Fitting an antibody Fv to a Fusobacterium glycerol dehydratase reactivase subunit, one mutation at a time

The target, a glycerol dehydratase reactivase beta/small subunit family protein from Fusobacterium (possibly one domain of it): MDEFIGIHIHINKKIASNSVIKSIFWGIEEEGIPYKTYEIEEGNSDSLGYEASKISRLGVGIGVDDNYITLYYEKLNLGEALFKYKTLSKENILRSLGKNAARLIKGEPFTIPKD

The starting binder, an antibody Fv with a heavy and a light chain: VH: EVQLQESGPSLVKPSQTLSLTCSVTGDTDFNGVWSWIRKFPGNKLEYMGYIFYRDFAYYHPSLKSRISITRDTSKNQYYLQLNSVTTEDTATYYCARVSRGYWGQGTSVTVSS VL: DIVLTQSPATLSVTPGDSVSLSCRASQSVYFKLHWYQQKSHESPRLLIKYIDTLDSGIPSRFSGSGSGTDFTLSINSVETEDFGMYFCQQRDWNTKTFGGGTKLEIK

The structures and the verdicts below all came from computation; nothing here was measured, and whether any of these designs really binds is unknown. Binder residues carry the prefix H: or L: for their chain, and numbering runs straight along each chain. Residues without a prefix belong to the target.

The modelled site combined greasy and charged surface. One helix offered Ile21, Lys22, Phe25, Trp26 and the acidic run Glu29 to Glu31, followed by a loop with Gly32, Ile33 and Pro34. Around these lay Ile5, Leu58, Ile105, Lys106 and the strand residues Ile11, Tyr35 and Thr37. The heavy chain covered the loop, Ile5, Leu58 and the Ile105–Lys106 stretch, while the light chain covered most of the helix and the strands. Each mutation was tried on the best design so far, called the reference.

The first design carried H:Val33→Ile, in CDR-H1. In terms of binding the target, the mutation presumably made the binder superior to the reference. H:Val33 had touched Gly32 and Pro34, with a backbone hydrogen bond to Gly32. Isoleucine kept all of that and also reached Ile33. The likely reason is its slightly larger greasy side chain, which suits a nonpolar pocket. H:Ile33 was carried forward.

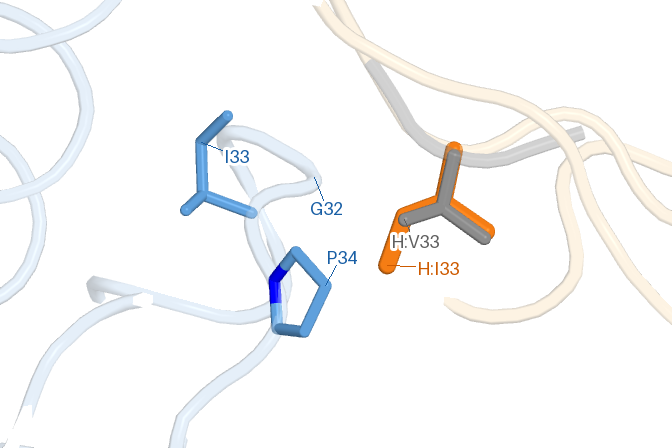
H:Val33→Ile in CDR-H1, with the old side chain in gray, the new one in orange and target residues Gly32, Ile33 and Pro34 in blue. In every panel, a dashed line is a polar contact in that particular model; the text goes by what most predictions agree on, which may be fewer bonds.

The next design carried H:Tyr53→Ser, in CDR-H2. Binding to the target after this mutation was predicted to be greatly reduced. H:Tyr53 had rested against Leu58 and Ile105, whereas serine made only faint contact with Ile33, Ile105 and Lys106. A small polar side chain probably could not replace the broad aromatic surface. The reference was unchanged.

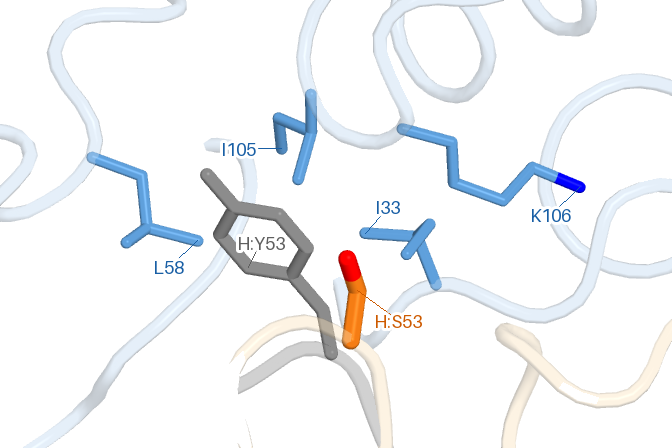
H:Tyr53→Ser in CDR-H2, shown with target residues Ile33, Leu58, Ile105 and Lys106.

H:Ser99→Lys, in CDR-H3, followed. It likely made the binder a much looser one than the reference. H:Ser99 had touched Glu29 and hydrogen-bonded to its backbone. Lysine still touched Glu29 but lost that bond, and a hydrogen bond from nearby H:Arg97 to the backbone of Glu30 went too. Opposite charge alone evidently did not compensate in the model, perhaps because the longer side chain disturbed a close fit. The mutation was dropped.

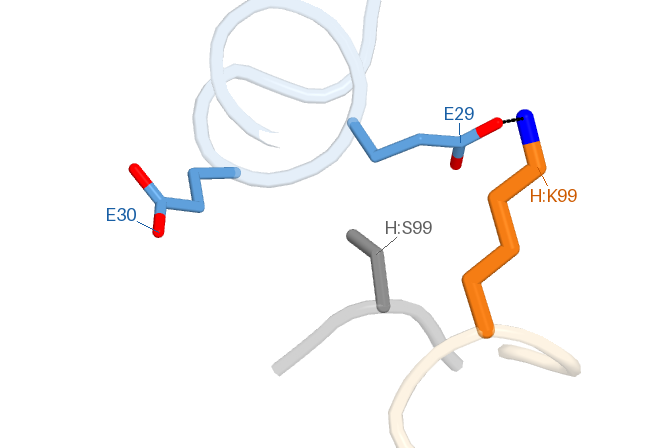
H:Ser99→Lys in CDR-H3, shown with target residues Glu29 and Glu30.

Then came H:Phe56→Lys, in CDR-H2. With this mutation engineered in, the target was expected to find the binder a looser partner. Phenylalanine had lain against Ile5, and lysine still touched the same residue. A charged side chain is probably a poorer match for greasy isoleucine than an aromatic ring. The reference kept H:Phe56.

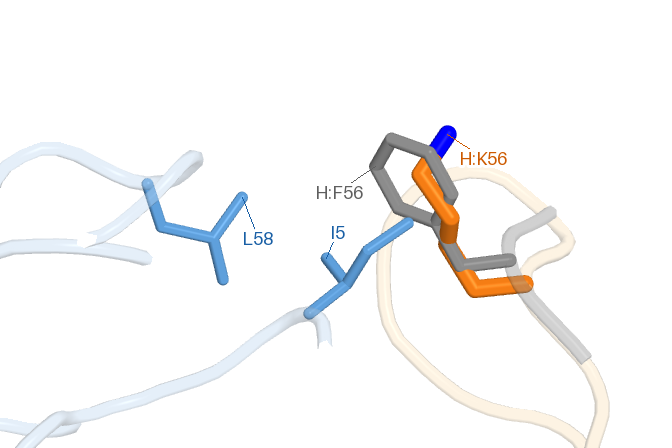
H:Phe56→Lys in CDR-H2, shown with target residues Ile5 and Leu58.

On the light chain, L:Asp52→Thr changed a CDR-L2 residue facing Lys22. Summed up in a word, the predicted effect on binding was neutral. Aspartate had formed a salt bridge with Lys22, and threonine replaced it with a hydrogen bond to the same lysine. A polar contact may be enough here, with or without a full charge. The mutation was not carried forward.

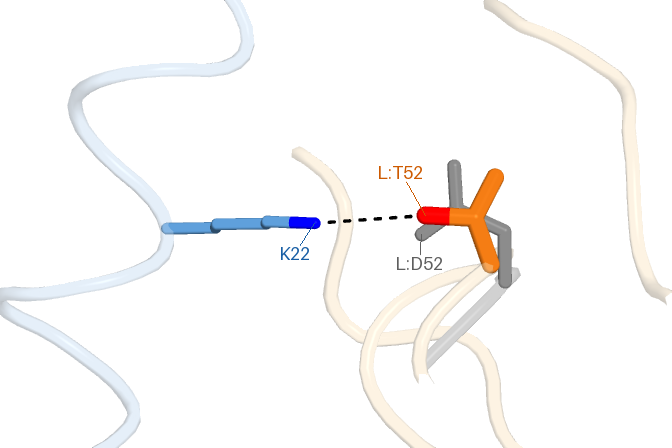
L:Asp52→Thr in CDR-L2, shown with target residue Lys22.

H:Asp29→Ser altered a charged position in CDR-H1. In terms of binding the target, it presumably made the binder inferior to the reference. H:Asp29 had paired with Lys106 in a salt bridge, although it also sat near the like charges of Glu31 and Glu108. Serine made no lasting contact. Losing the attraction to Lys106 probably cost more than escaping the two glutamates gained. H:Asp29 stayed.

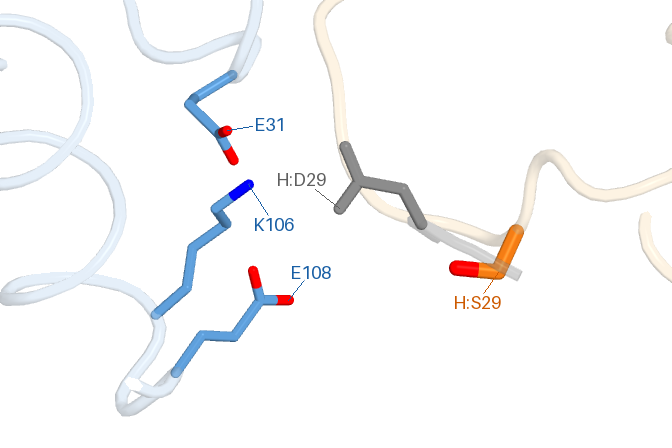
H:Asp29→Ser in CDR-H1, shown with target residues Glu31, Lys106 and Glu108.

H:Tyr53→Asn returned to the CDR-H2 tyrosine. Binding to the target was predicted to be greatly reduced. Asparagine hydrogen-bonded to the backbone of Ile105 and touched Lys106, but the tyrosine's contacts with Leu58 and Ile105 side chains were gone. One new polar bond probably did not repay the lost aromatic surface. The reference kept H:Tyr53.

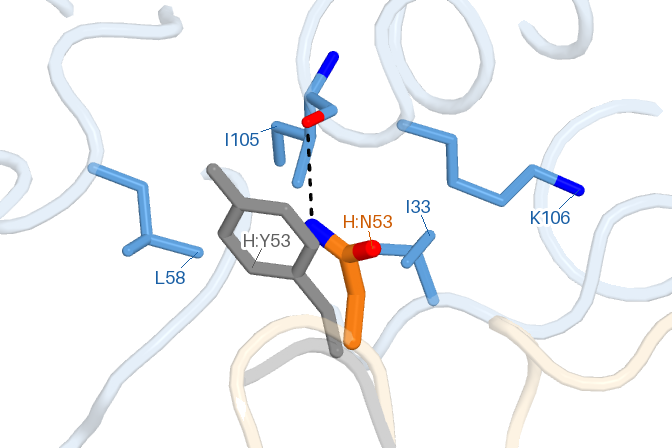
H:Tyr53→Asn in CDR-H2, shown with target residues Ile33, Leu58, Ile105 and Lys106.

L:Phe31→Asp changed a CDR-L1 residue beside the helix. It likely made the binder a looser one than the reference. L:Phe31 had spread over Ser17, Asn18, Ser19, Ile21 and Lys22. Aspartate kept only slight contact with Asn18, Ser19, Lys22 and Phe25. Even with a lysine nearby, a small charged group was probably a weak substitute for a large ring. The mutation was set aside.

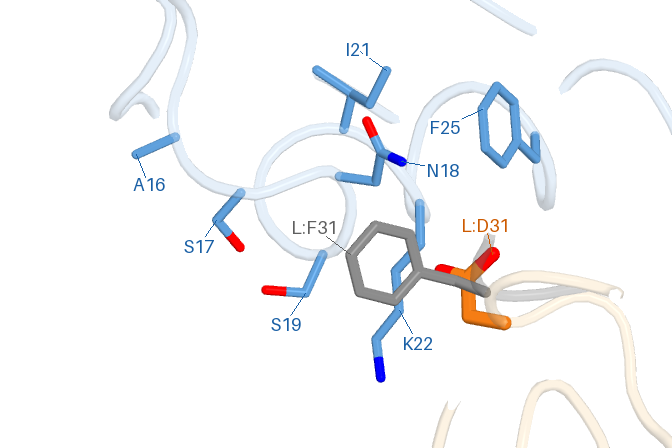
L:Phe31→Asp in CDR-L1, shown with target residues Ala16 to Ser19, Ile21, Lys22 and Phe25.

L:Lys32→Leu followed, one position along. With this mutation engineered in, the target was expected to find the binder a tighter partner. Both lysine and leucine touched Phe25 and Tyr35, so the contacts kept their partners and changed their character. An uncharged, greasy side chain probably suits two aromatic neighbours better. The reference now carried H:Ile33 and L:Leu32.

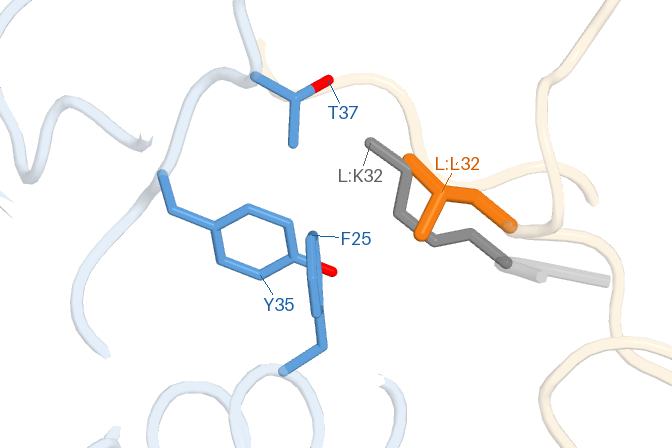
L:Lys32→Leu in CDR-L1, shown with target residues Phe25, Tyr35 and Thr37.

H:Phe52→Trp enlarged an aromatic residue in CDR-H2. Summed up in a word, the predicted effect on binding was worse. In the reference, H:Phe52 touched Pro34; tryptophan touched Pro34 together with Ile5, Ile33 and Leu58. Those added contacts do not explain the decline. Some contacts elsewhere shifted, including the loss of L:Leu32 against Tyr35, but their weight is uncertain. H:Phe52 remained.

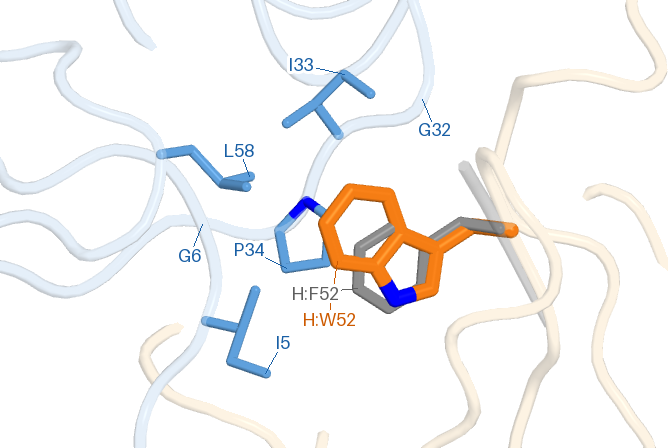
H:Phe52→Trp in CDR-H2, shown with target residues Ile5, Gly6, Gly32, Ile33, Pro34 and Leu58.

H:Ser99→Pro revisited the CDR-H3 serine. In terms of binding the target, it presumably made the binder inferior to the reference. H:Ser99 now touched Trp26 and Glu29 and hydrogen-bonded to Glu29. Proline kept the touching but not the bond, which its side chain cannot form. That loss is a plausible reason, though H:Arg97 also lost its bond to the backbone of Glu30. The serine was retained.

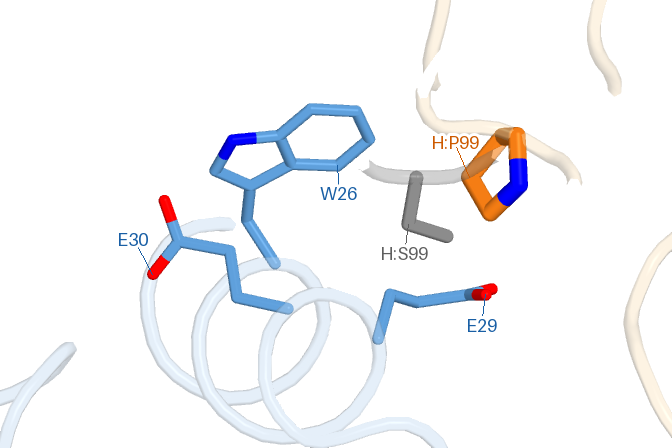
H:Ser99→Pro in CDR-H3, shown with target residues Trp26, Glu29 and Glu30.

L:Tyr50→Glu replaced a CDR-L2 aromatic. Binding to the target was predicted to be greatly reduced. L:Tyr50 had covered Lys22, Phe25 and Trp26, while its backbone hydrogen-bonded to Lys22. Glutamate kept both links to Lys22 but lost the two aromatic residues. A charged side chain probably could not replace that aromatic contact. The reference kept L:Tyr50.

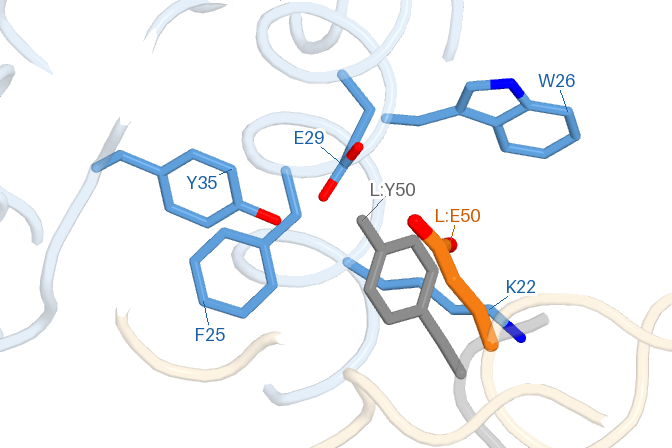
L:Tyr50→Glu in CDR-L2, shown with target residues Lys22, Phe25, Trp26, Glu29 and Tyr35.

H:Phe56→Leu tested a greasy alternative in CDR-H2. It likely made the binder a looser one than the reference. Leucine still touched Ile5, as phenylalanine had, so staying nonpolar was not enough. The smaller, non-aromatic side chain may have filled the space less well. L:Trp93 also lost contact with Phe4, while L:Asp92 gained hydrogen bonds to Thr37. H:Phe56 stayed.

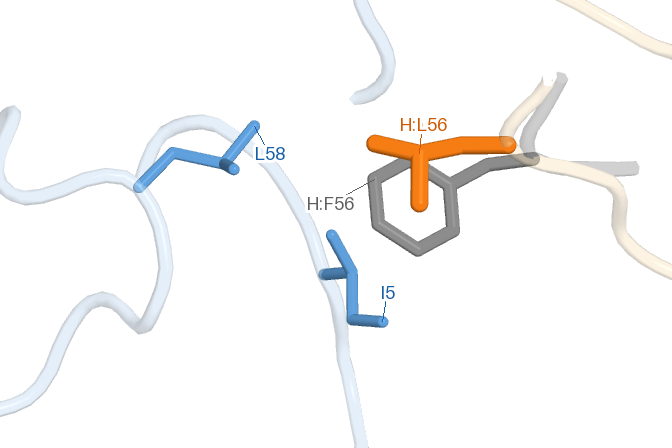
H:Phe56→Leu in CDR-H2, shown with target residues Ile5 and Leu58.

L:Tyr30→Gln changed the CDR-L1 residue over Ile11. With this mutation engineered in, the target was expected to find the binder a looser partner. Tyrosine had rested on Ile11, while glutamine held no steady contact. A polar side chain probably had little to offer that greasy neighbour. The mutation was not kept.

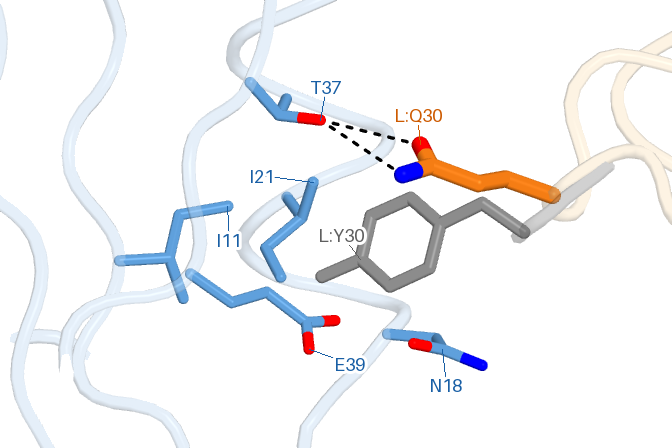
L:Tyr30→Gln in CDR-L1, shown with target residues Ile11, Asn18, Ile21, Thr37 and Glu39.

L:Tyr30→Leu tried a nonpolar side chain at the same place. Summed up in a word, the predicted effect on binding was neutral. Leucine left Ile11 but touched Thr37 and Glu39 instead. The new contacts may have offset the old one. With no predicted gain, the reference kept L:Tyr30.

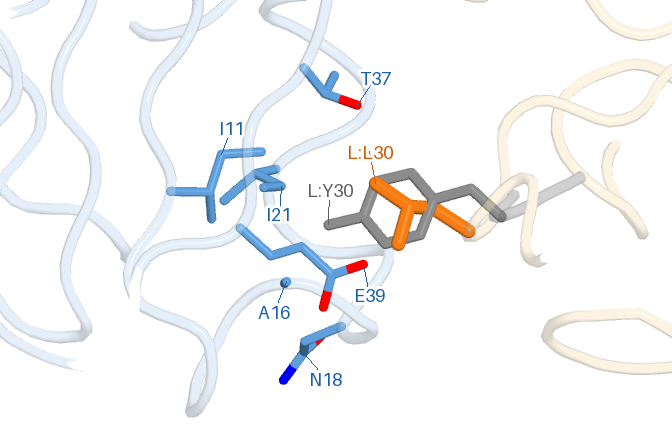
L:Tyr30→Leu in CDR-L1, shown with target residues Ile11, Ala16, Asn18, Ile21, Thr37 and Glu39.

H:Tyr53→Gly removed the side chain of the CDR-H2 tyrosine. In terms of binding the target, it presumably made the binder far inferior to the reference. H:Tyr53 had touched Ile33, Leu58, Ile105 and Lys106. The model did not place the glycine design reliably, so its contacts cannot be read. Glycine has no side chain with which to cover those residues, which probably contributed. The reference stood.

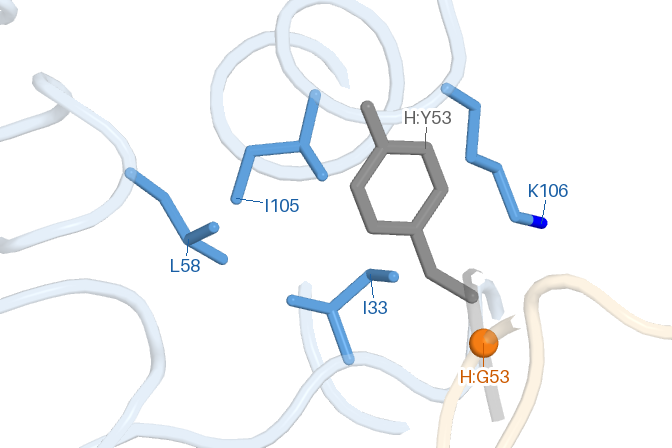
H:Tyr53→Gly in CDR-H2, shown with target residues Ile33, Leu58, Ile105 and Lys106.

The best design overall was therefore the starting antibody with H:Val33→Ile and L:Lys32→Leu, predicted to bind better than the start: VH: EVQLQESGPSLVKPSQTLSLTCSVTGDTDFNGIWSWIRKFPGNKLEYMGYIFYRDFAYYHPSLKSRISITRDTSKNQYYLQLNSVTTEDTATYYCARVSRGYWGQGTSVTVSS VL: DIVLTQSPATLSVTPGDSVSLSCRASQSVYFLLHWYQQKSHESPRLLIKYIDTLDSGIPSRFSGSGSGTDFTLSINSVETEDFGMYFCQQRDWNTKTFGGGTKLEIK

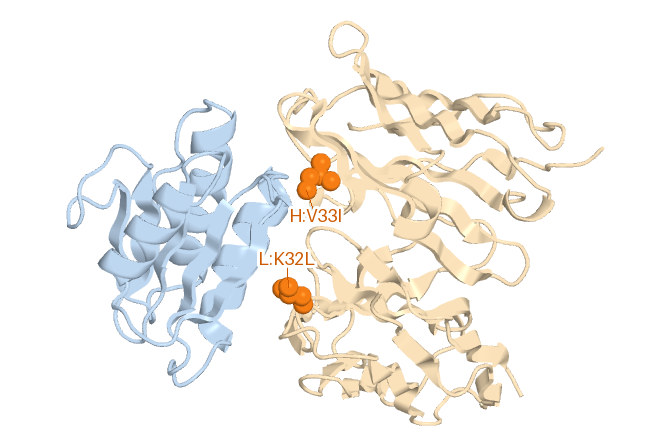
The whole final complex, with the target in pale blue, the binder in pale orange and the two changed side chains, H:Ile33 and L:Leu32, as orange spheres.

For this target, the predictions favor aromatic side chains at several anchor points. H:Tyr53 is the clearest: serine, asparagine and glycine were all predicted to be far worse beside Ile33, Leu58 and Ile105. L:Tyr50 over Phe25 and Trp26, and L:Phe31 along the helix, also appear to need their rings, though each was tested only against an acidic residue. H:Phe56 against Ile5 outdid both lysine and leucine, and H:Phe52 outdid the larger tryptophan for reasons the contacts leave unclear.

Greasy, well-sized side chains are favored at H:33, facing Gly32, Ile33 and Pro34, and at L:32, facing Phe25 and Tyr35. L:30 is more tolerant: tyrosine and leucine came out level, but glutamine lost ground. At H:99, a small serine able to hydrogen-bond with Glu29 is favored over lysine or proline, although changes at H:Arg97 blur the cause. An acid at H:29 is favored for its pairing with Lys106, while at L:52 either aspartate or threonine seems to satisfy Lys22.

What the predictions advise against is trading aromatic surface for small, polar or charged side chains, and assuming that more contacts, or one new hydrogen bond, will make up for a lost fit.